User: The target is a DUF1349 domain-containing protein from Gordonia.

Target sequence: MSFRWIPTNVLGLETPEGSFVRAYTESFELAFEGQSMEWGYPGFAAASPPGTDERIRLVASDSQTSRVVNTLFLRPLRREDSDDRSRLIVCRSELLSIEQRSDGGGVTWRNIGNRWAYPITIEFVRTGERLPPADQHGPQTTPFTSMFGSWQVSFFDRLGMGPENRADHIACNALPPNPDLPRVGVETGPEPWPVLPPSPGWPANGL

Starting minibinder: RRLRPDFYRLTQEERLKDLIELAILESRTFGKPSEEDEDIDFFIWFLKEAFPENTKDYTDDEIRELIKEAMK

This is the structural model for those sequences.
Amino acid sequence: MSFRWIPTNVLGLETPEGSFVRAYTESFELAFEGQSMEWGYPGFAAASPPGTDERIRLVASDSQTSRVVNTLFLRPLRREDSDDRSRLIVCRSELLSIEQRSDGGGVTWRNIGNRWAYPITIEFVRTGERLPPADQHGPQTTPFTSMFGSWQVSFFDRLGMGPENRADHIACNALPPNPDLPRVGVETGPEPWPVLPPSPGWPANGL
Amino acid sequence: RRLRPDFYRLTQEERLKDLIELAILESRTFGKPSEEDEDIDFFIWFLKEAFPENTKDYTDDEIRELIKEAMK
Repeated sequence: MSFRWIPTNVLGLETPEGSFVRAYTESFELAFEGQSMEWGYPGFAAASPPGTDERIRLVASDSQTSRVVNTLFLRPLRREDSDDRSRLIVCRSELLSIEQRSDGGGVTWRNIGNRWAYPITIEFVRTGERLPPADQHGPQTTPFTSMFGSWQVSFFDRLGMGPENRADHIACNALPPNPDLPRVGVETGPEPWPVLPPSPGWPANGL
Repeated sequence: RRLRPDFYRLTQEERLKDLIELAILESRTFGKPSEEDEDIDFFIWFLKEAFPENTKDYTDDEIRELIKEAMK
């Protein structure tokens, strides 16, 4: 799984807020796919509201197991700020490949390009004395250290599938198309679609 | 290592039913959509906006029945 953030004027991606929002959003997606908080970055559980572990596990699908290879695209749409609190809406779209086993034991890939962008909601509070680190970018898909400081998420919703989200669905899908999405539809082939490099990504750990 | 259903390119007639089931499954926060009219009306709107080619030949009432069937 790789994460590509699209710069907007809503969130400075390399500011302390940028590091926090990126790290939390990415951690939630990884934890959701792995159905365990342990897939999140260092400090993810501590930054999460109570009950997050249960929410990640409650939506387990049926018994089928398939390898997944994906790139998520994340575009900050709008924000609301009050005191030490913020609520951000981030448009999420996905390039998804799912491994399939054929009757003959061979492997094929189902490649899925859904251009519909879903609004994610993240609400957080800037508490305590430790800021998230600034200036986080580089070749790594994941950070080696906590990116949360002492800040706390108060609410997270990854798909926004209620009537209250209608305006944000419209706004996310009125944006220019992401040119990195290869197409809309589903194809079967011998190879997964390429996972794109992270952007901004995370620092290389020096030796 | 977490499960995702296999997803195939389907015929035009099958795609809407499978897209509804996929959208319910992918939502995970939905689990099952509420039977409240406002929630089902939003789901109909979503399907028509996200999948116009798969919904163009269906009435809102037909889509509503497909959603209710998938919710069972």

All structures and mutation effects here are inferred from predictions, not measured.

Should the binder's S27M and F42E variant be considered a downgrade from the starting reference?

Model: Yes, a predicted downgrade. Ser27 in binder helix 1 touches target Met161, while Phe42 in helix 2 lies against target Met161, Gly162, Pro163, Arg166 and His169. The variant cannot be placed reliably. A charge may suit that patch poorly, but either mutation could be responsible.

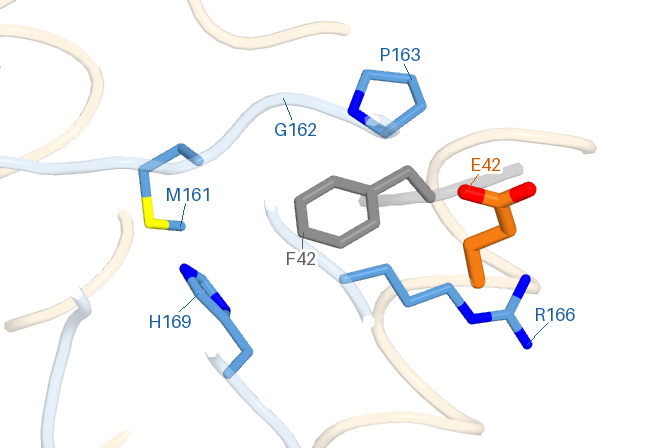
F42E beside target Met161, Gly162, Pro163, Arg166 and His169, with the old side chain gray, the new orange and target residues blue. Dashes in these pictures mark polar contacts in a single prediction; the text counts only contacts that most of the models share.

User: Should K32R go into the affinity-maturation round?

Model: Yes; it is predicted to boost binding greatly and becomes the reference. Lys32, in a binder loop, has no stable contact. In a shifted pose, arginine meets target Met161 and Gly162 and forms a salt bridge with Glu164. The charge is unchanged, so its longer reach and broad guanidinium group probably help. Binder Phe51 also gains target Arg115, while binder Arg28 leaves target Val59.

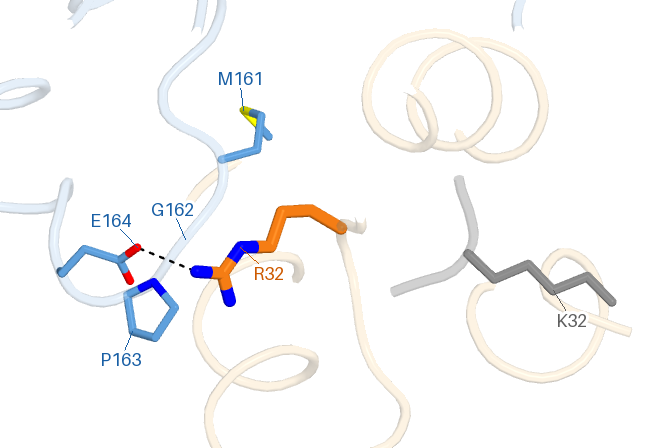
K32R near target Met161 to Glu164, with the old binder overlaid on the new pose.

User: Predict the outcome of E49F on complex formation.

Model: Complex formation is predicted to be strongly disfavoured. Both side chains rest on target Trp116, but the pose moves and binder Phe51 loses target Arg115. A rigid ring may fit less easily here than flexible glutamate.

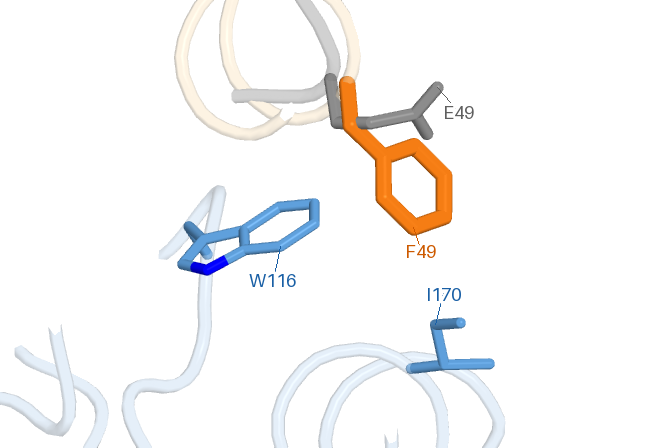
E49F with target Trp116 and Ile170.

User: Is F42I a downgrade from the reference?

Model: Yes, a large predicted downgrade. Phenylalanine spans the target patch around Met161, Pro163 and His169, whereas isoleucine leaves no dependable pose. A shorter, branched side chain apparently cannot replace the flat ring, despite being hydrophobic.

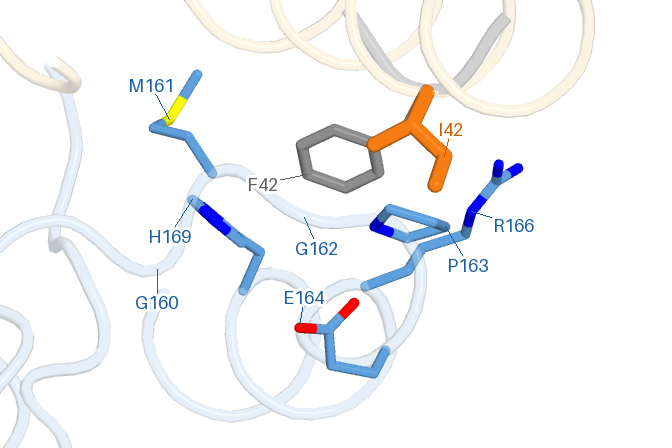
F42I overlaid on the earlier pose, near target Met161, Pro163, Arg166 and His169.

User: Does E38K belong in affinity maturation?

Model: No; it is expected to undermine binding. Glu38 in binder helix 2 sits against target Pro163, which lysine only grazes, and binder Thr29 loses target Phe32. Poorer packing may explain the cost.

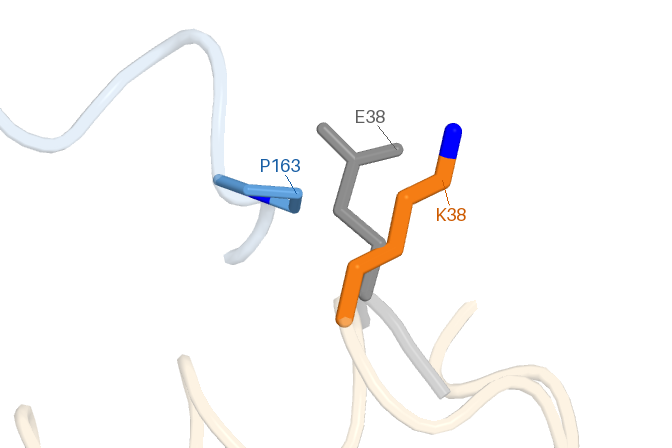
E38K beside target Pro163.

User: How should R9Y affect complex formation?

Model: It is predicted to leave it essentially unaffected, so the reference stays. This binder loop position trades a glancing contact with target Gln64 for one with Arg101, suggesting a peripheral role. The pose shifts and binder Leu3 reaches target Ile98, without evident benefit.

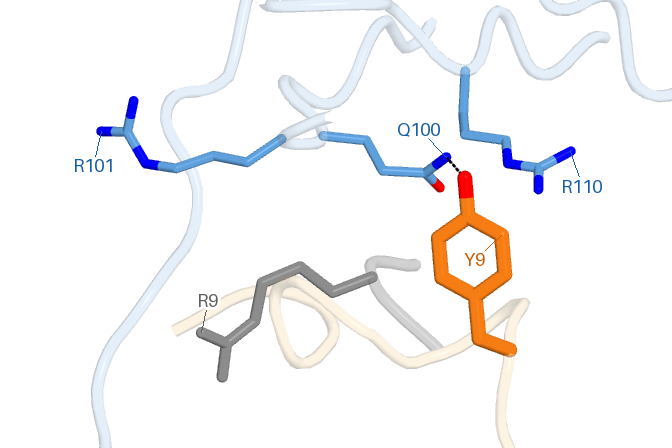
R9Y near target Gln100, Arg101 and Arg110, with the old binder overlaid on the new pose.

User: Would E26N count as a downgrade?

Model: Yes, a downgrade in the predictions. Glu26 in binder helix 1 forms a salt bridge with target Arg158; neutral asparagine leans on Leu159 instead. Losing the charge pair probably matters, though the shifted binder also loses its Ser27 and Thr29 contacts with target Met161 and Phe32.

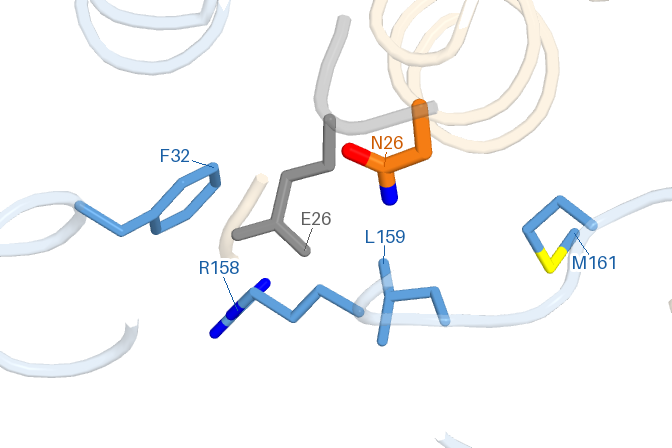
E26N with target Phe32, Arg158, Leu159 and Met161.

User: Should F30W and F46L go into maturation together?

Model: No; the pair is predicted to weaken binding. Binder Phe30 nestles among target Phe28, Arg55, Asp157 and Arg158. The variant adopts a different pose, with tryptophan against target Tyr118 and Met161, hydrogen-bonding to the former. Binder Leu46 keeps phenylalanine's partners. The larger ring may not fit the original site, but neither mutation is tested alone.

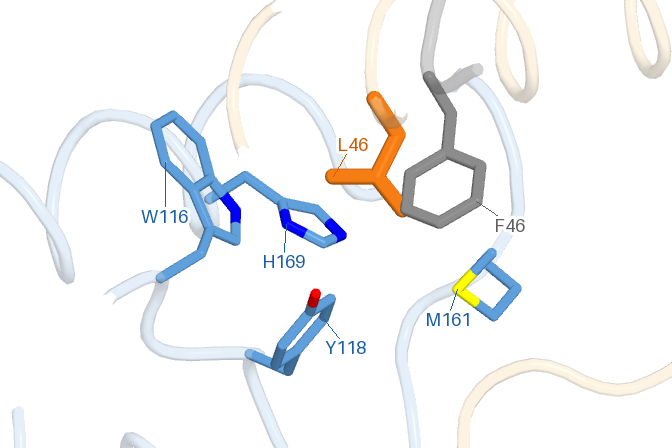
F46L with target Trp116, Tyr118, Met161 and His169.

User: What is the predicted effect of E13Y on complex formation?

Model: It is predicted to be disfavoured. Neither residue at this helix 1 position holds a target contact, so direct contacts do not explain the result. The pose does shift, separating binder Phe51 from target Arg115.

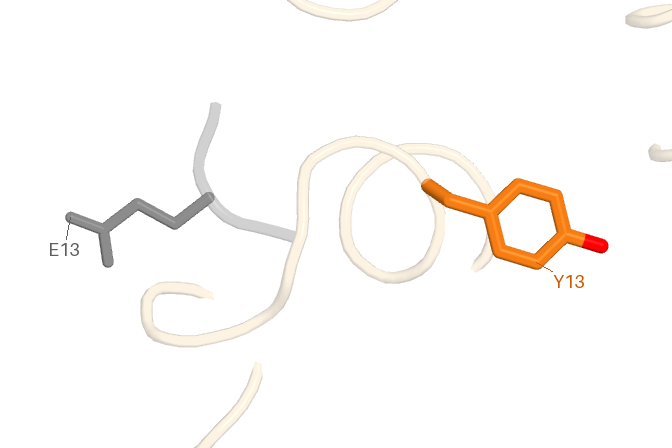
E13Y with the old binder overlaid on the new pose and no target residue close enough to draw.

User: Should the A50L design be considered a downgrade?

Model: Yes, a large one by prediction. Ala50 in binder helix 2 lies against target Trp116. Leucine does too, but the binder moves, perhaps because there is little room. A new backbone hydrogen bond between binder Pro5 and target Gln100 does not compensate.

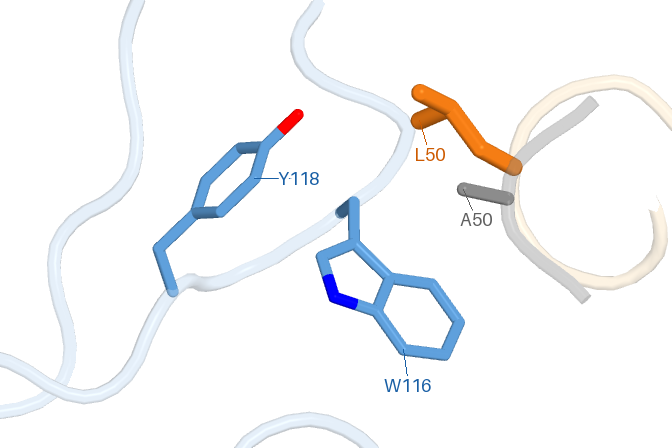
A50L beside target Trp116 and Tyr118.

User: Is W45Q one for the maturation round?

Model: No; predicted binding falls sharply. Trp45 in binder helix 2 covers Arg166, His169 and Ile170 on a target helix. With glutamine, no reliable arrangement emerges, plausibly because a smaller polar group cannot cover that surface.

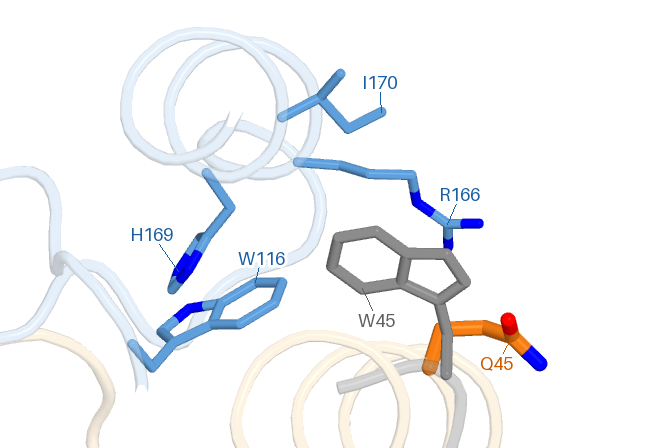
W45Q overlaid on the earlier pose, with target Trp116, Arg166, His169 and Ile170.

User: Predict what W45L does to complex formation.

Model: It is predicted to be strongly disfavoured, and the binder's placement is again uncertain. Since leucine is no substitute either, the target helix probably needs tryptophan's broad aromatic face, beyond simple hydrophobicity.

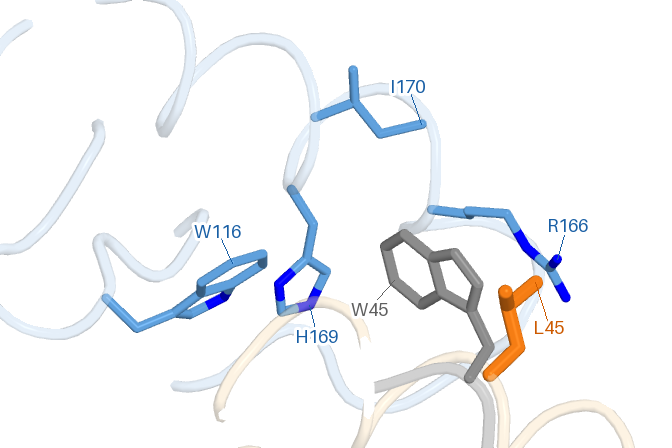
W45L overlaid on the earlier pose, with target Trp116, Arg166, His169 and Ile170.

User: Is A50P a step down from the reference?

Model: Yes, a large predicted step down. Proline keeps alanine's contact with target Trp116, but the pose shifts: binder Thr29 loses target Phe32, and binder Phe30 loses target Phe28 and Arg158. Proline may distort the helix. Together with leucine, it suggests this position needs a small, helix-friendly residue.

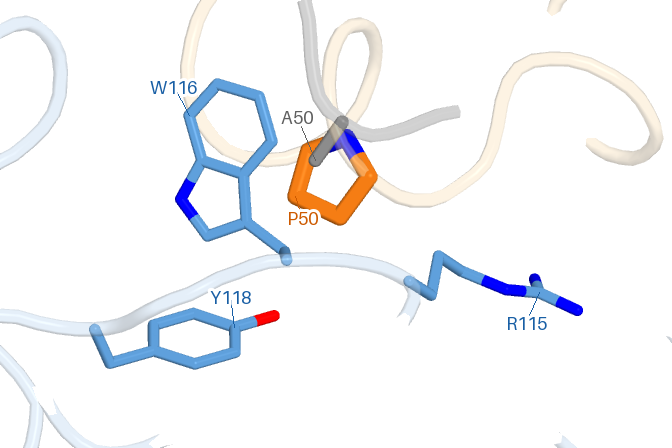
A50P with target Arg115, Trp116 and Tyr118.

User: Should D39L enter affinity maturation?

Model: Yes; it improves predicted binding and joins K32R in the reference. Binder Asp39 only brushes target Pro163, and leucine lightly touches Met161, Gly162 and Pro163. Removing a charge beside this nonpolar stretch may help, as may leucine's preference for helices. The pose also adjusts: binder Arg2 pairs with target Glu94, though near the like-charged Arg92, and binder Glu26 reaches target Val59. Binder Thr29, Phe30 and Arg32 give up some packing.

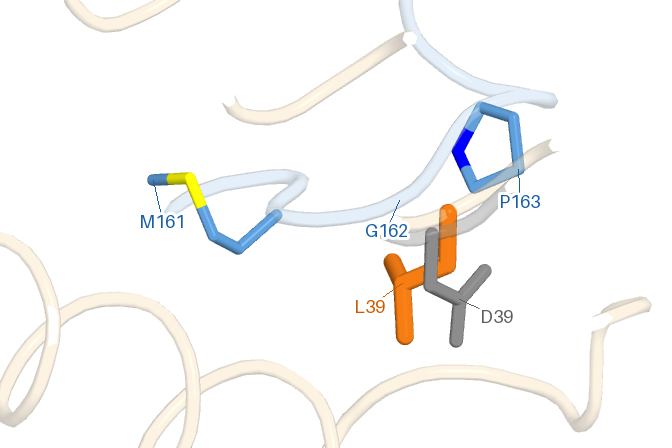
D39L beside target Met161, Gly162 and Pro163.

User: How do R1M and R2L together affect complex formation?

Model: It is predicted to be favoured, and this design becomes the reference. Previously, binder Arg1 touches target Val59, and binder Arg2 forms salt bridges with target Glu33 and Glu94, close to Arg92. Now methionine lies against target Leu96, Ile112, Arg115 and Tyr118, with a backbone hydrogen bond to Glu94. Leucine meets target Tyr118, Leu159 and Met161, with a backbone hydrogen bond to Tyr118. Binder Pro5 and Asp6 gain contacts too. This largely hydrophobic surface seems to suit a nonpolar terminus, though the credit cannot be divided.

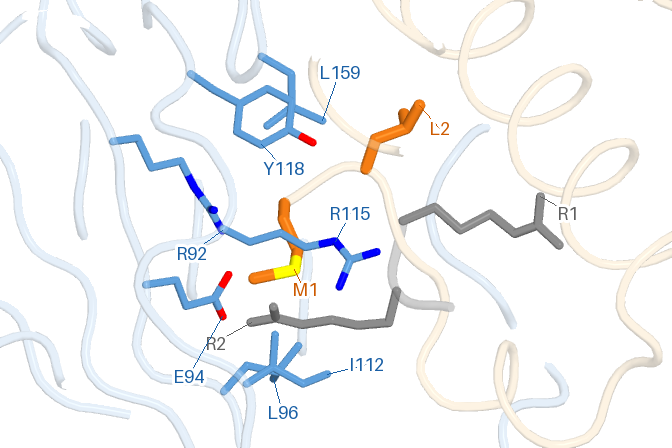
R1M and R2L near target Glu94, Leu96, Ile112, Tyr118 and Leu159, with the old binder overlaid on the new pose.

User: Is L25V with S27N a downgrade?

Model: Yes, a predicted downgrade. Binder Leu25 contacts target Leu58 and Val59, while valine reaches only Val59. Asparagine keeps serine's hydrogen bond to the target Met161 backbone but loses its packing there. The pose shifts, and binder Met1 leaves target Glu94, Leu96 and Ile112. Either mutation may be at fault.

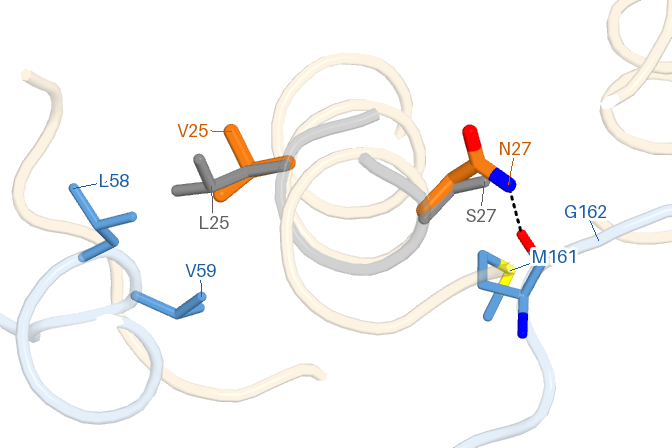
L25V and S27N with target Leu58, Val59, Met161 and Gly162.

User: Should F46I go into the maturation round?

Model: Optional; predicted binding is about the same, and the reference keeps Phe46. Isoleucine retains target Trp116 and His169 but loses Tyr118 and Met161, while binder Asp6 gains a backbone hydrogen bond to target Gln64. The ring seems more dispensable here than at binder position 42.

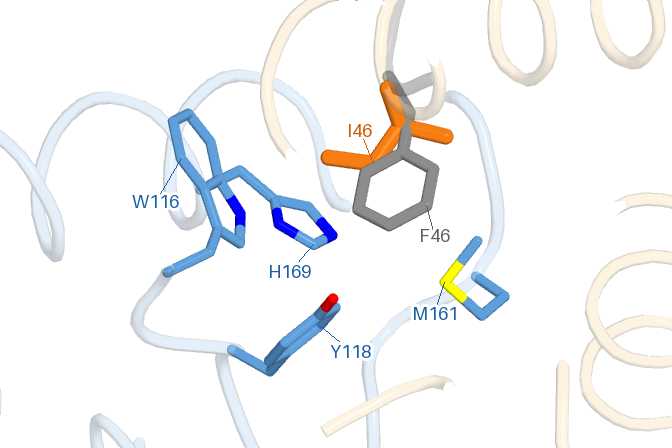
F46I with target Trp116, Tyr118, Met161 and His169.

User: Which design is best overall?

Model: The one carrying R1M, R2L, K32R and D39L, which has a confidently modelled interface and is predicted to bind far better than the start.

Final sequence: MLLRPDFYRLTQEERLKDLIELAILESRTFGRPSEEDELIDFFIWFLKEAFPENTKDYTDDEIRELIKEAMK

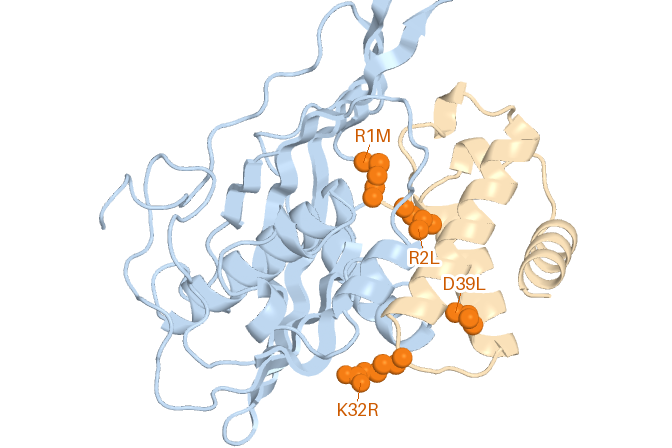
The whole final complex, with the target pale blue, the binder pale orange and side chains that differ from the start as orange spheres.

User: What does this target want from a binder?

Model: The predictions favour large aromatics on helix 2: Phe42 against the target's Met161 to Pro163 stretch, and Trp45 across target Arg166, His169 and Ile170. Beside target Trp116, they favour the binder's small Ala50 and flexible Glu49, while position 46 accepts isoleucine.

On helix 1, they favour keeping Glu26 paired with target Arg158. Binder Leu25, Ser27 and Phe30 also seem worth retaining, though that evidence comes from paired mutations. Elsewhere in the binder, they prefer nonpolar residues at 1 and 2 together, leucine at 39 and arginine at 32. That arginine's partners vary: in the final model it meets target Glu123 and Phe155.

They argue against shrinking the aromatics at 42 and 45, phenylalanine at 49, bulk or proline at 50, asparagine at 26, lysine at 38 and, for unclear reasons, tyrosine at 13.